User: The target is a ProQ/FINO family protein from Bradyrhizobium: MAGNILPTLRERWPEVFCSPPRPLAIGIITQLHGELYPREHAPNWEFSAHGRALASALAIWCSQREYFEACVTPRAPRYSLNGEACGEVTEHQAAFARASLARLDGLRPPT

The starting antibody Fv, numbered sequentially along each chain (H: heavy, L: light; target residues go unprefixed): VH: QVQLKESGPGILQPSQTLSLTCSFSGFFDFFLDLIISWIRQPSGKGLEWLAHISIYDEKYYNPSLKSRLKISKDTSNNQVFLKITSVDTADTATYYCVQLYFDYWGQGTSVTVSS VL: DIVLTQSPGSLAVSLGQRATISCRASESLSEDDDDNLHWYQQKPGQPPKLLIYRASNLASGIPDRFSGSGSRTDFTLTINPVEADDVATYYCQQTLPTRFTFGAGTKLEIK

Here is the predicted structure of the unmutated complex.
Amino acid sequence: MAGNILPTLRERWPEVFCSPPRPLAIGIITQLHGELYPREHAPNWEFSAHGRALASALAIWCSQREYFEACVTPRAPRYSLNGEACGEVTEHQAAFARASLARLDGLRPPT
Amino acid sequence: QVQLKESGPGILQPSQTLSLTCSFSGFFDFFLDLIISWIRQPSGKGLEWLAHISIYDEKYYNPSLKSRLKISKDTSNNQVFLKITSVDTADTATYYCVQLYFDYWGQGTSVTVSS
Amino acid sequence: DIVLTQSPGSLAVSLGQRATISCRASESLSEDDDDNLHWYQQKPGQPPKLLIYRASNLASGIPDRFSGSGSRTDFTLTINPVEADDVATYYCQQTLPTRFTFGAGTKLEIK
């Protein structure tokens, strides 16, 4: 269960881990941990193999060009595991997404 | 890249309240349930954990300092705050904020309590 | 309070040799088959850097000449072979629920 779990996330929560991606709700990693590993309640769960695997999967998902594209607009809605709107992208977070896209464009070879 | 940056007053006098801010910047939406900790280190000495806070506002404090500590956050602005009341010279240290999911430490902010 | 006792307080090791650093906890750090003991490296003027998490897991980007072992109350950090870049102070840390504590540190020097 500590390996790459991104395929499991896409299968179990397709309305959240969809194409194109949607901004994820603040707190989604704790919700995911609670759904996948309900017997792990301690505040130090992030040091567990399960916690680190979740963090790695979310880092991969949230590093996609398309994820940054979903996050560039301030006040864009964020979505929780049930697919409902829960919070929004702030101005600071949108600025980070725009900067991230610019960095990705700088890494692409010219054609 | 994820960056944490501490800011604080630099110099205080005894009995004042120390207010520290941890600001986050960098790649990814790592505020998706971060646990942020404050840790201090007096010059030439070891590390002392002070407090941590989760996205769900669960707060934990070092028991020997608990009466003087208050941790809080502003998720909208990617900030976590620590206050230490009634400071004295024993509170002189470098203060770090730390994000545990990816093991990120700020560079630290130096605080001196002058007598 | 959980006390972490590191030994030795300092050691000097020849380049290419093995360094062994001990951390002993005043009570068991085991929880659900995880040992909540972590190792950090700190060089002067820098924040600590994670080397080993949950007793034996190598942190990302750390060379495999660092290794951790032990369980419950007795833990060991091994550096083999020691290189010049390893001159630093090493700390163990426990993260059982409600509070974290650190060992007093072990200073590694090259002789």

Advisor: All structures and outcomes here are model predictions, untested by experiment.

User: The first candidate edits H:Phe28 to Ser and H:Tyr56 to Lys. The starting design has no reliable pose to show their contacts. Is binding tightened or loosened?

Advisor: Seemingly neither, in the prediction, so the starting design stays. Ser28 only grazes the target around Tyr67, and Lys56 finds no lasting partner.

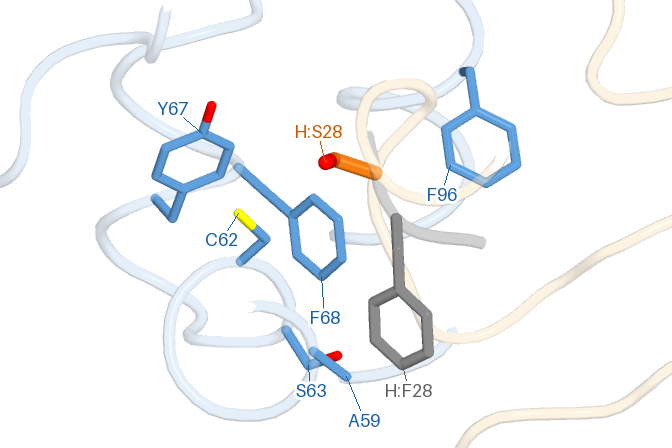
H:Phe28 to Ser with target Tyr67, Phe68 and Phe96; close-ups show old side chains gray, new ones orange and the target blue. Only one of the repeated predictions is pictured each time, with dashes for its possible hydrogen bonds; the description keeps to bonds found in a majority of the models.

User: Do H:Tyr56 to Asp, L:Asp32 to Tyr and L:Asn36 to Phe weaken that starting design's interaction?

Advisor: No, the predicted interaction tightens, making this the current lead. Tyr32 lies against Glu40 and Ala42, hydrogen-bonding to the latter's backbone. Phe36 meets Phe47 and Ser48, while Asp56 brushes Thr30. The added rings plausibly anchor the light chain, though no edit is isolated.

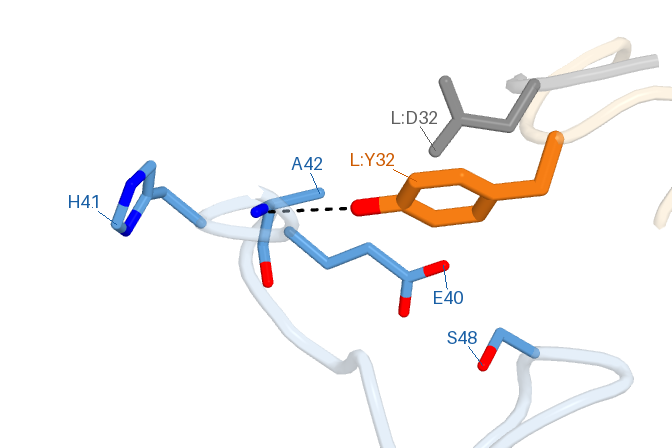
L:Asp32 to Tyr with target Glu40 and Ala42, the old binder overlaid on the new pose.

User: H:Tyr101 contacts Glu46, Phe47, Arg52 and Ala55, and L:Phe36 contacts Phe47 and Ser48. Do H:Tyr101 to His and L:Phe36 to Tyr improve recognition?

Advisor: No; predicted recognition is unaffected, and the lead stands. His101 keeps the backbone hydrogen bond to Arg52 and Tyr36 keeps Phe47. New bonds from His101 may offset L:Tyr32 losing its bond to Ala42.

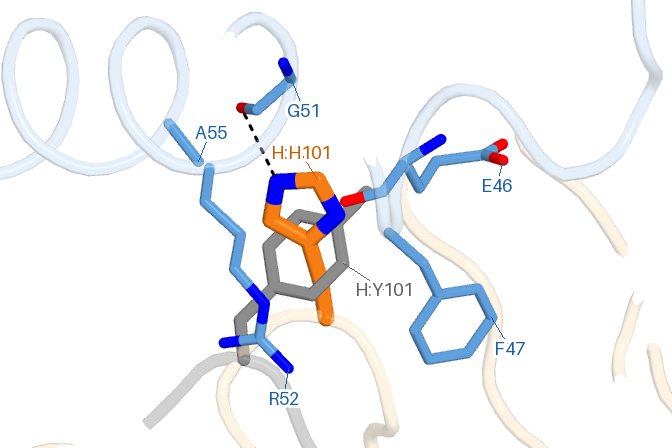
H:Tyr101 to His with target Glu46, Phe47 and Arg52.

User: H:Phe28 nestles among Tyr67, Phe68, Cys71, Gln93 and Phe96; L:Thr98 touches Pro43. Would H:Phe28 to Ser with L:Thr98 to Tyr leave binding unaffected?

Advisor: Yes, essentially, as modelled; neither is kept. Tyr98 still touches Pro43, while Ser28 merely skims Phe96, suggesting that this aromatic cluster contributes less than it appears to.

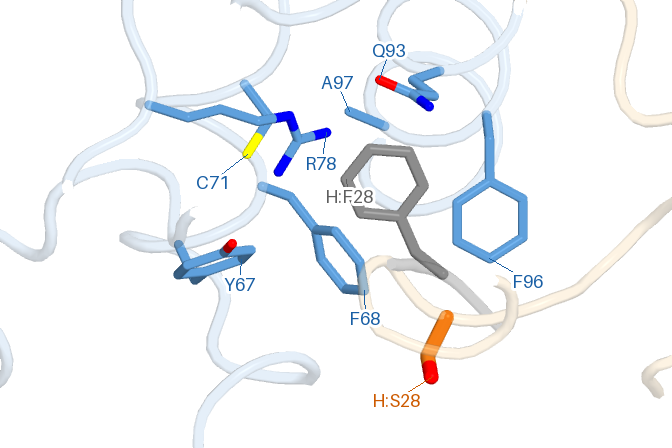
H:Phe28 to Ser with target Tyr67, Phe68 and Phe96.

User: L:Leu96 grazes Asn44, and L:Phe100 rests on Phe47. What happens with L:Leu96 to Tyr and L:Phe100 to Tyr?

Advisor: Predicted binding goes up, and both join the lead. Their own contacts are unchanged, so the benefit may be indirect: L:Tyr32 gains a bond to Arg39's backbone, and L:Asp34 reaches Ser48.

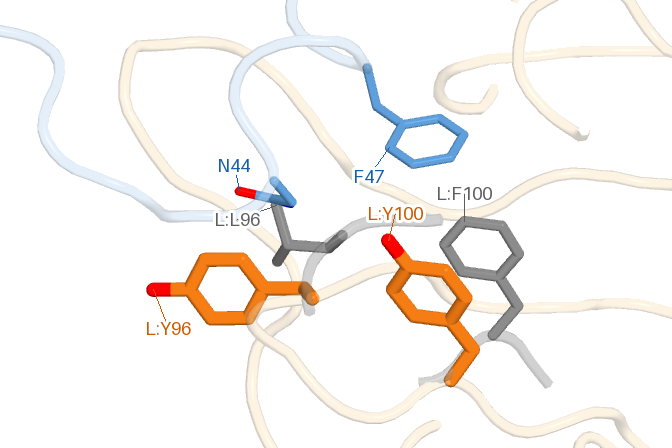
L:Leu96 to Tyr and L:Phe100 to Tyr with target Asn44 and Phe47.

User: H:Phe27 brushes Phe96, H:Leu34 contacts Ile29 and Glu46, and L:Glu31 skims Ala42. Would H:Phe27 to Tyr, H:Leu34 to Ile and L:Glu31 to Tyr be preferred?

Advisor: No, the current lead is predicted to bind better. Tyr31 bonds to Ala42's backbone, but Tyr27 and Ile34 hold nothing steadily. The pose shifts, pulling H:Phe30 off Ala55 and Leu58 and breaking H:Asp33's bond to Gly27, probably outweighing the gain.

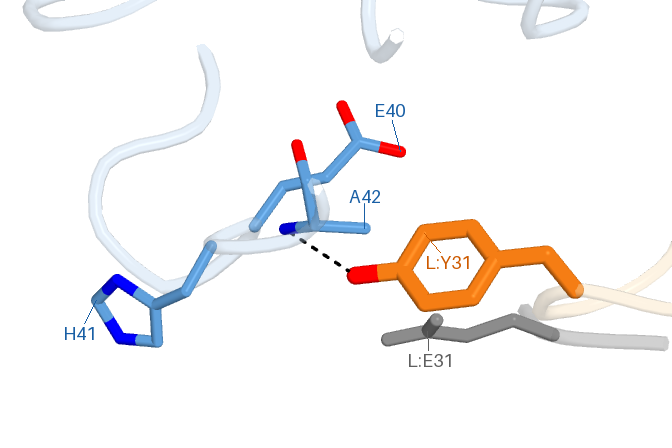
L:Glu31 to Tyr with target Glu40, His41 and Ala42.

User: H:Ile35 touches Glu46, L:Thr95 contacts Phe47 and backbone-bonds to Asn44, and L:Tyr96 grazes Asn44. Do H:Ile35 to Pro, L:Thr95 to Asn and L:Tyr96 to Ser tighten or loosen binding?

Advisor: They loosen it greatly in the prediction and are dropped. No dependable pose remains. Proline may distort the backbone, but any of the three could be responsible.

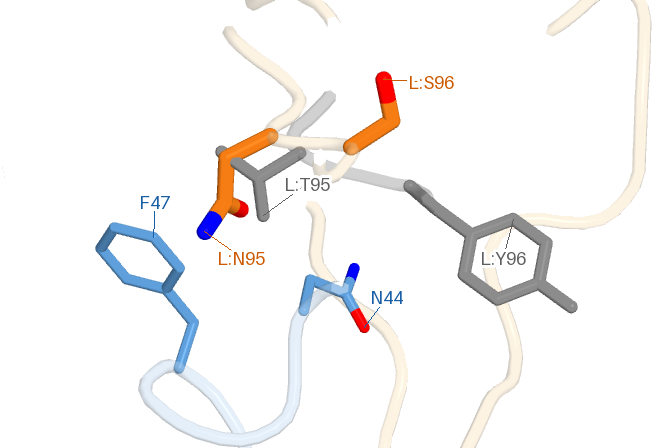
L:Thr95 to Asn and L:Tyr96 to Ser with target Asn44 and Phe47.

User: H:Phe102 just reaches Ala55. Does H:Phe102 to Trp weaken the interaction?

Advisor: No, the computed interaction is essentially unaffected, so Phe stays. The larger ring settles on Ala55, but H:Tyr101 loses its bond to Gly51, perhaps an even trade.

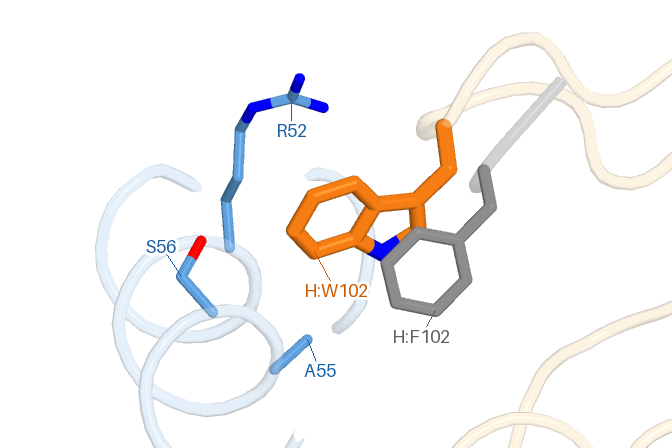
H:Phe102 to Trp with target Arg52, Ala55 and Ser56.

User: H:Phe28 now touches Ala59; H:Asp29 hydrogen-bonds to Tyr67 and salt-bridges Arg78. Do H:Phe28 to Asp and H:Asp29 to Arg improve recognition?

Advisor: No, predicted recognition worsens, and both are discarded. Asp28 takes over both bonds, but Arg29 lies against Ile26, Gln93 and the like-charged Arg78, and H:Phe30 loses Ala55. Repulsion and lost packing may both matter.

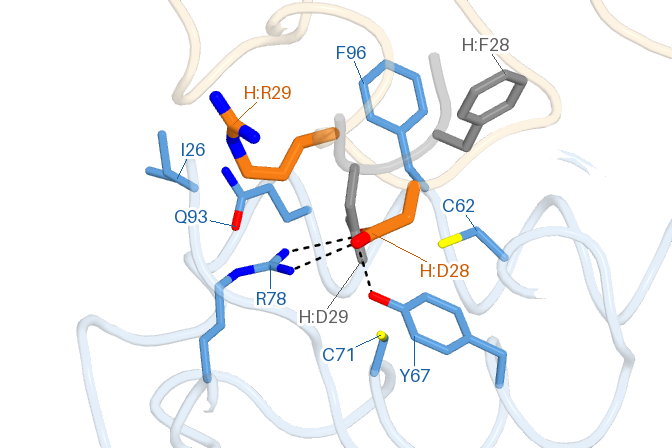
H:Phe28 to Asp and H:Asp29 to Arg with target Tyr67 and Arg78.

User: H:Ile35 touches Glu46, H:Tyr101 contacts Glu46, Gly51, Arg52 and Ala55, and L:Tyr100 meets Phe47. Would H:Ile35 to Val, H:Tyr101 to Trp and L:Tyr100 to Phe leave binding unaffected?

Advisor: Yes, essentially, by prediction, so the lead holds. All three touch Phe47, and Trp101 reaches Ile29 while retaining the backbone bond to Arg52. Conserved chemistry probably explains the tolerance.

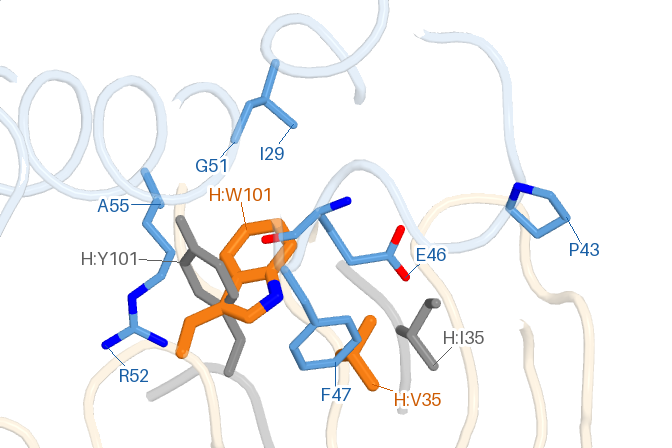
H:Ile35 to Val and H:Tyr101 to Trp with target Glu46, Phe47 and Arg52.

User: H:Tyr101 has those same contacts, and L:Asp34 touches Ser48 and bonds to Ala49's backbone. What happens with H:Tyr101 to Pro and L:Asp34 to Glu?

Advisor: Modelled binding goes up, giving a new lead. Pro101 sits against Glu46 and Phe47, still backbone-bonded to Arg52. Glu34 keeps its bond and adds packing on Ala49. Proline may stiffen the loop and glutamate may reach better; their shares are unknown.

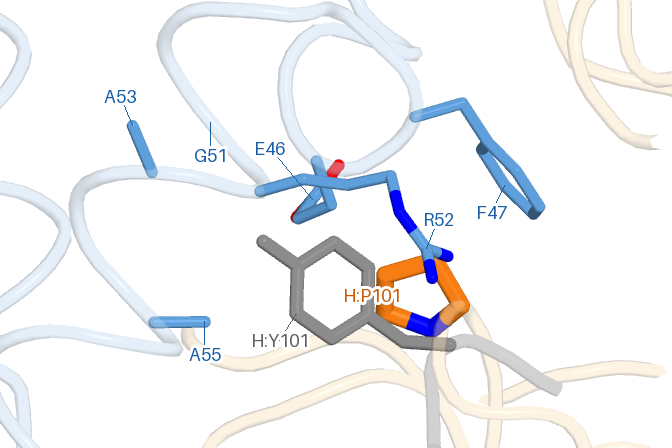
H:Tyr101 to Pro with target Glu46, Phe47 and Arg52.

User: H:Ile55 rests against Gly27. Would H:Ile55 to Met be preferred?

Advisor: No, the lead is predicted to bind far better and stays. Met55 makes no lasting contact, although H:Asp33 gains packing on Gly27. A long, flexible side chain may fit poorly here.

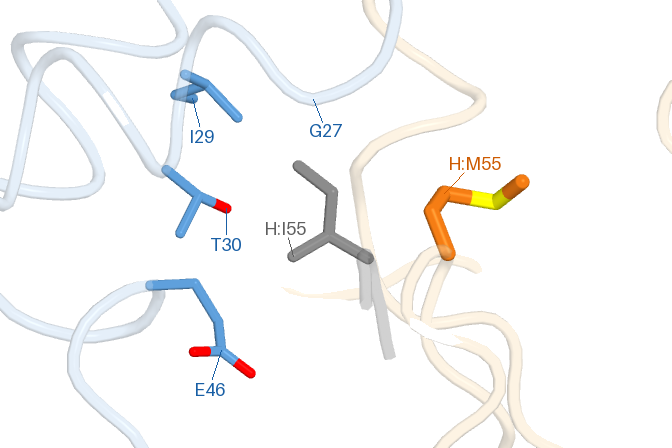
H:Ile55 to Met with target Gly27, Thr30 and Glu46.

User: L:Tyr32 contacts Glu40 and bonds to His41's backbone, L:Phe36 covers Asn44, Phe47 and Ser48, and L:Pro97 skims Pro43 and Asn44. With L:Tyr32 to Phe, L:Phe36 to Trp and L:Pro97 to Tyr, is binding tightened or loosened?

Advisor: Sharply loosened, the model suggests, so none is kept. The pose becomes unreliable. The missing hydroxyl, added bulk or altered loop could each contribute.

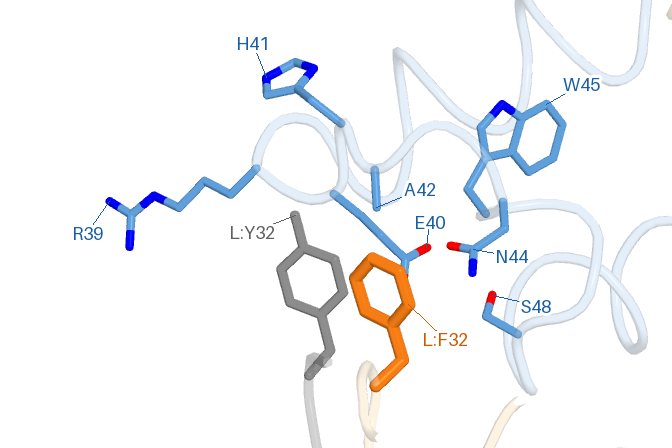
L:Tyr32 to Phe with target Arg39, Glu40 and His41.

User: H:Phe30 lies on Leu58, Ala59 and Cys62, H:Pro101 contacts Glu46, Phe47 and Arg52, and L:Thr98 touches Pro43. Do H:Phe30 to Thr, H:Pro101 to Asp and L:Thr98 to Ser weaken the interaction?

Advisor: Yes, severely in the prediction, and the lead is unchanged. No trustworthy pose emerges. Possibly threonine underfills the hydrophobic patch, or aspartate repels Glu46.

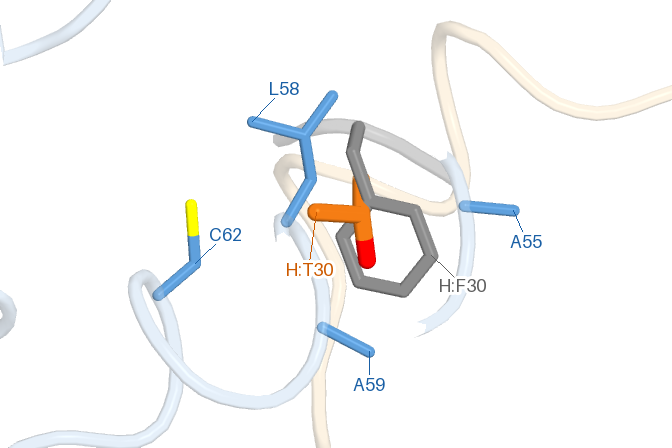
H:Phe30 to Thr with target Leu58, Ala59 and Cys62.

User: H:Pro101 sits as before, and L:Glu34 holds Ser48 and Ala49. Do H:Pro101 to Trp and L:Glu34 to Tyr improve recognition?

Advisor: No, predicted recognition worsens greatly; both are dropped. Trp101 keeps the Arg52 bond, but Tyr34 only brushes Glu40 and His50. The pose moves, breaking L:Thr95's bond to Asn44. Trp101 was tolerated earlier, which casts suspicion on Tyr34 without isolating it.

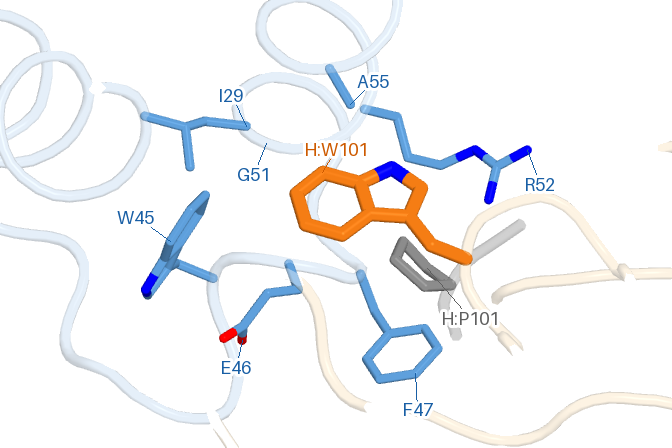
H:Pro101 to Trp with target Ile29, Trp45, Glu46 and Arg52.

User: Returning to H:Ile55, against Gly27, would H:Ile55 to Ser leave binding unaffected?

Advisor: No, predicted binding rises, and this becomes the lead. Ser55 tucks against Trp45 and Glu46, bonding to Glu46 and, through its backbone, to both Thr30 and Glu46. A small polar residue apparently allows a closer approach than Ile or Met.

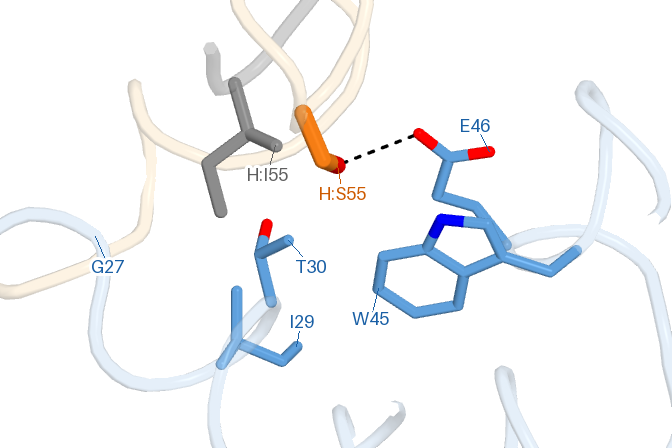
H:Ile55 to Ser with target Thr30, Trp45 and Glu46.

User: L:Tyr100 rests on Phe47. What happens with L:Tyr100 to Phe alone?

Advisor: Predicted binding stays put, so Tyr remains. Phe100 also rests on Phe47, suggesting that the hydroxyl is dispensable.

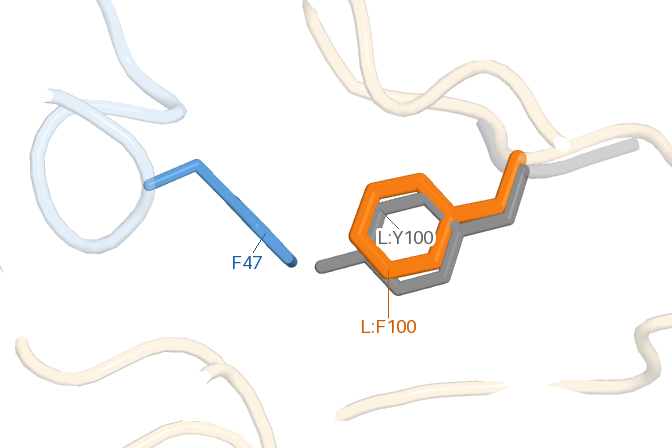
L:Tyr100 to Phe with target Phe47.

User: Which design comes out best?

Advisor: The lead carrying H:Ser55, H:Asp56, H:Pro101, L:Tyr32, L:Glu34, L:Phe36, L:Tyr96 and L:Tyr100. It has a confident modelled interface and is predicted to bind far better than the start: VH: QVQLKESGPGILQPSQTLSLTCSFSGFFDFFLDLIISWIRQPSGKGLEWLAHISSDDEKYYNPSLKSRLKISKDTSNNQVFLKITSVDTADTATYYCVQLPFDYWGQGTSVTVSS VL: DIVLTQSPGSLAVSLGQRATISCRASESLSEYDEDFLHWYQQKPGQPPKLLIYRASNLASGIPDRFSGSGSRTDFTLTINPVEADDVATYYCQQTYPTRYTFGAGTKLEIK

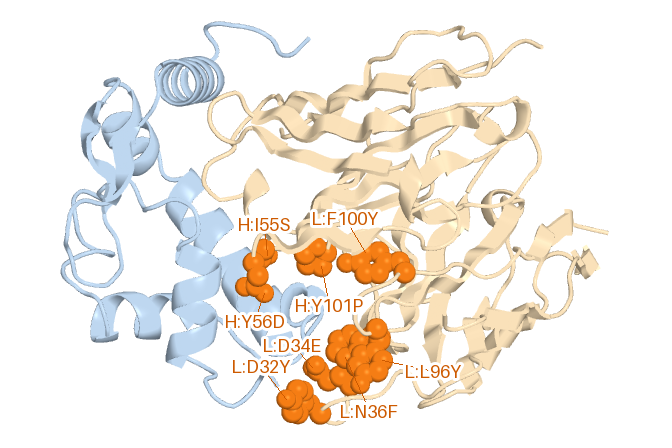
The final complex, target pale blue and binder pale orange, with side chains differing from the start as orange spheres.

User: What does this target want from a binder?

Advisor: The predictions favor surrounding target Phe47 with rings at L:36 and L:100 and compact nonpolar residues at H:35 and H:101, with backbone bonds from H:101 to Arg52 and L:Thr95 to Asn44. They favor small, polar Ser at H:55 beside Glu46, Tyr at L:32 bonding to the Arg39–His41 backbone, and an acid at L:34 by Ala49. The favored designs also keep H:Phe30 on Leu58, Ala59 and Cys62, and H:Asp29 paired with Arg78.

They disfavor Met at H:55 most directly. From combined edits, and so less certainly, they argue against positive charge beside Arg78, an acid at H:101, proline at H:35, shrinking H:Phe30, removing L:Tyr32's hydroxyl, and extra bulk at L:34, L:36 or L:97.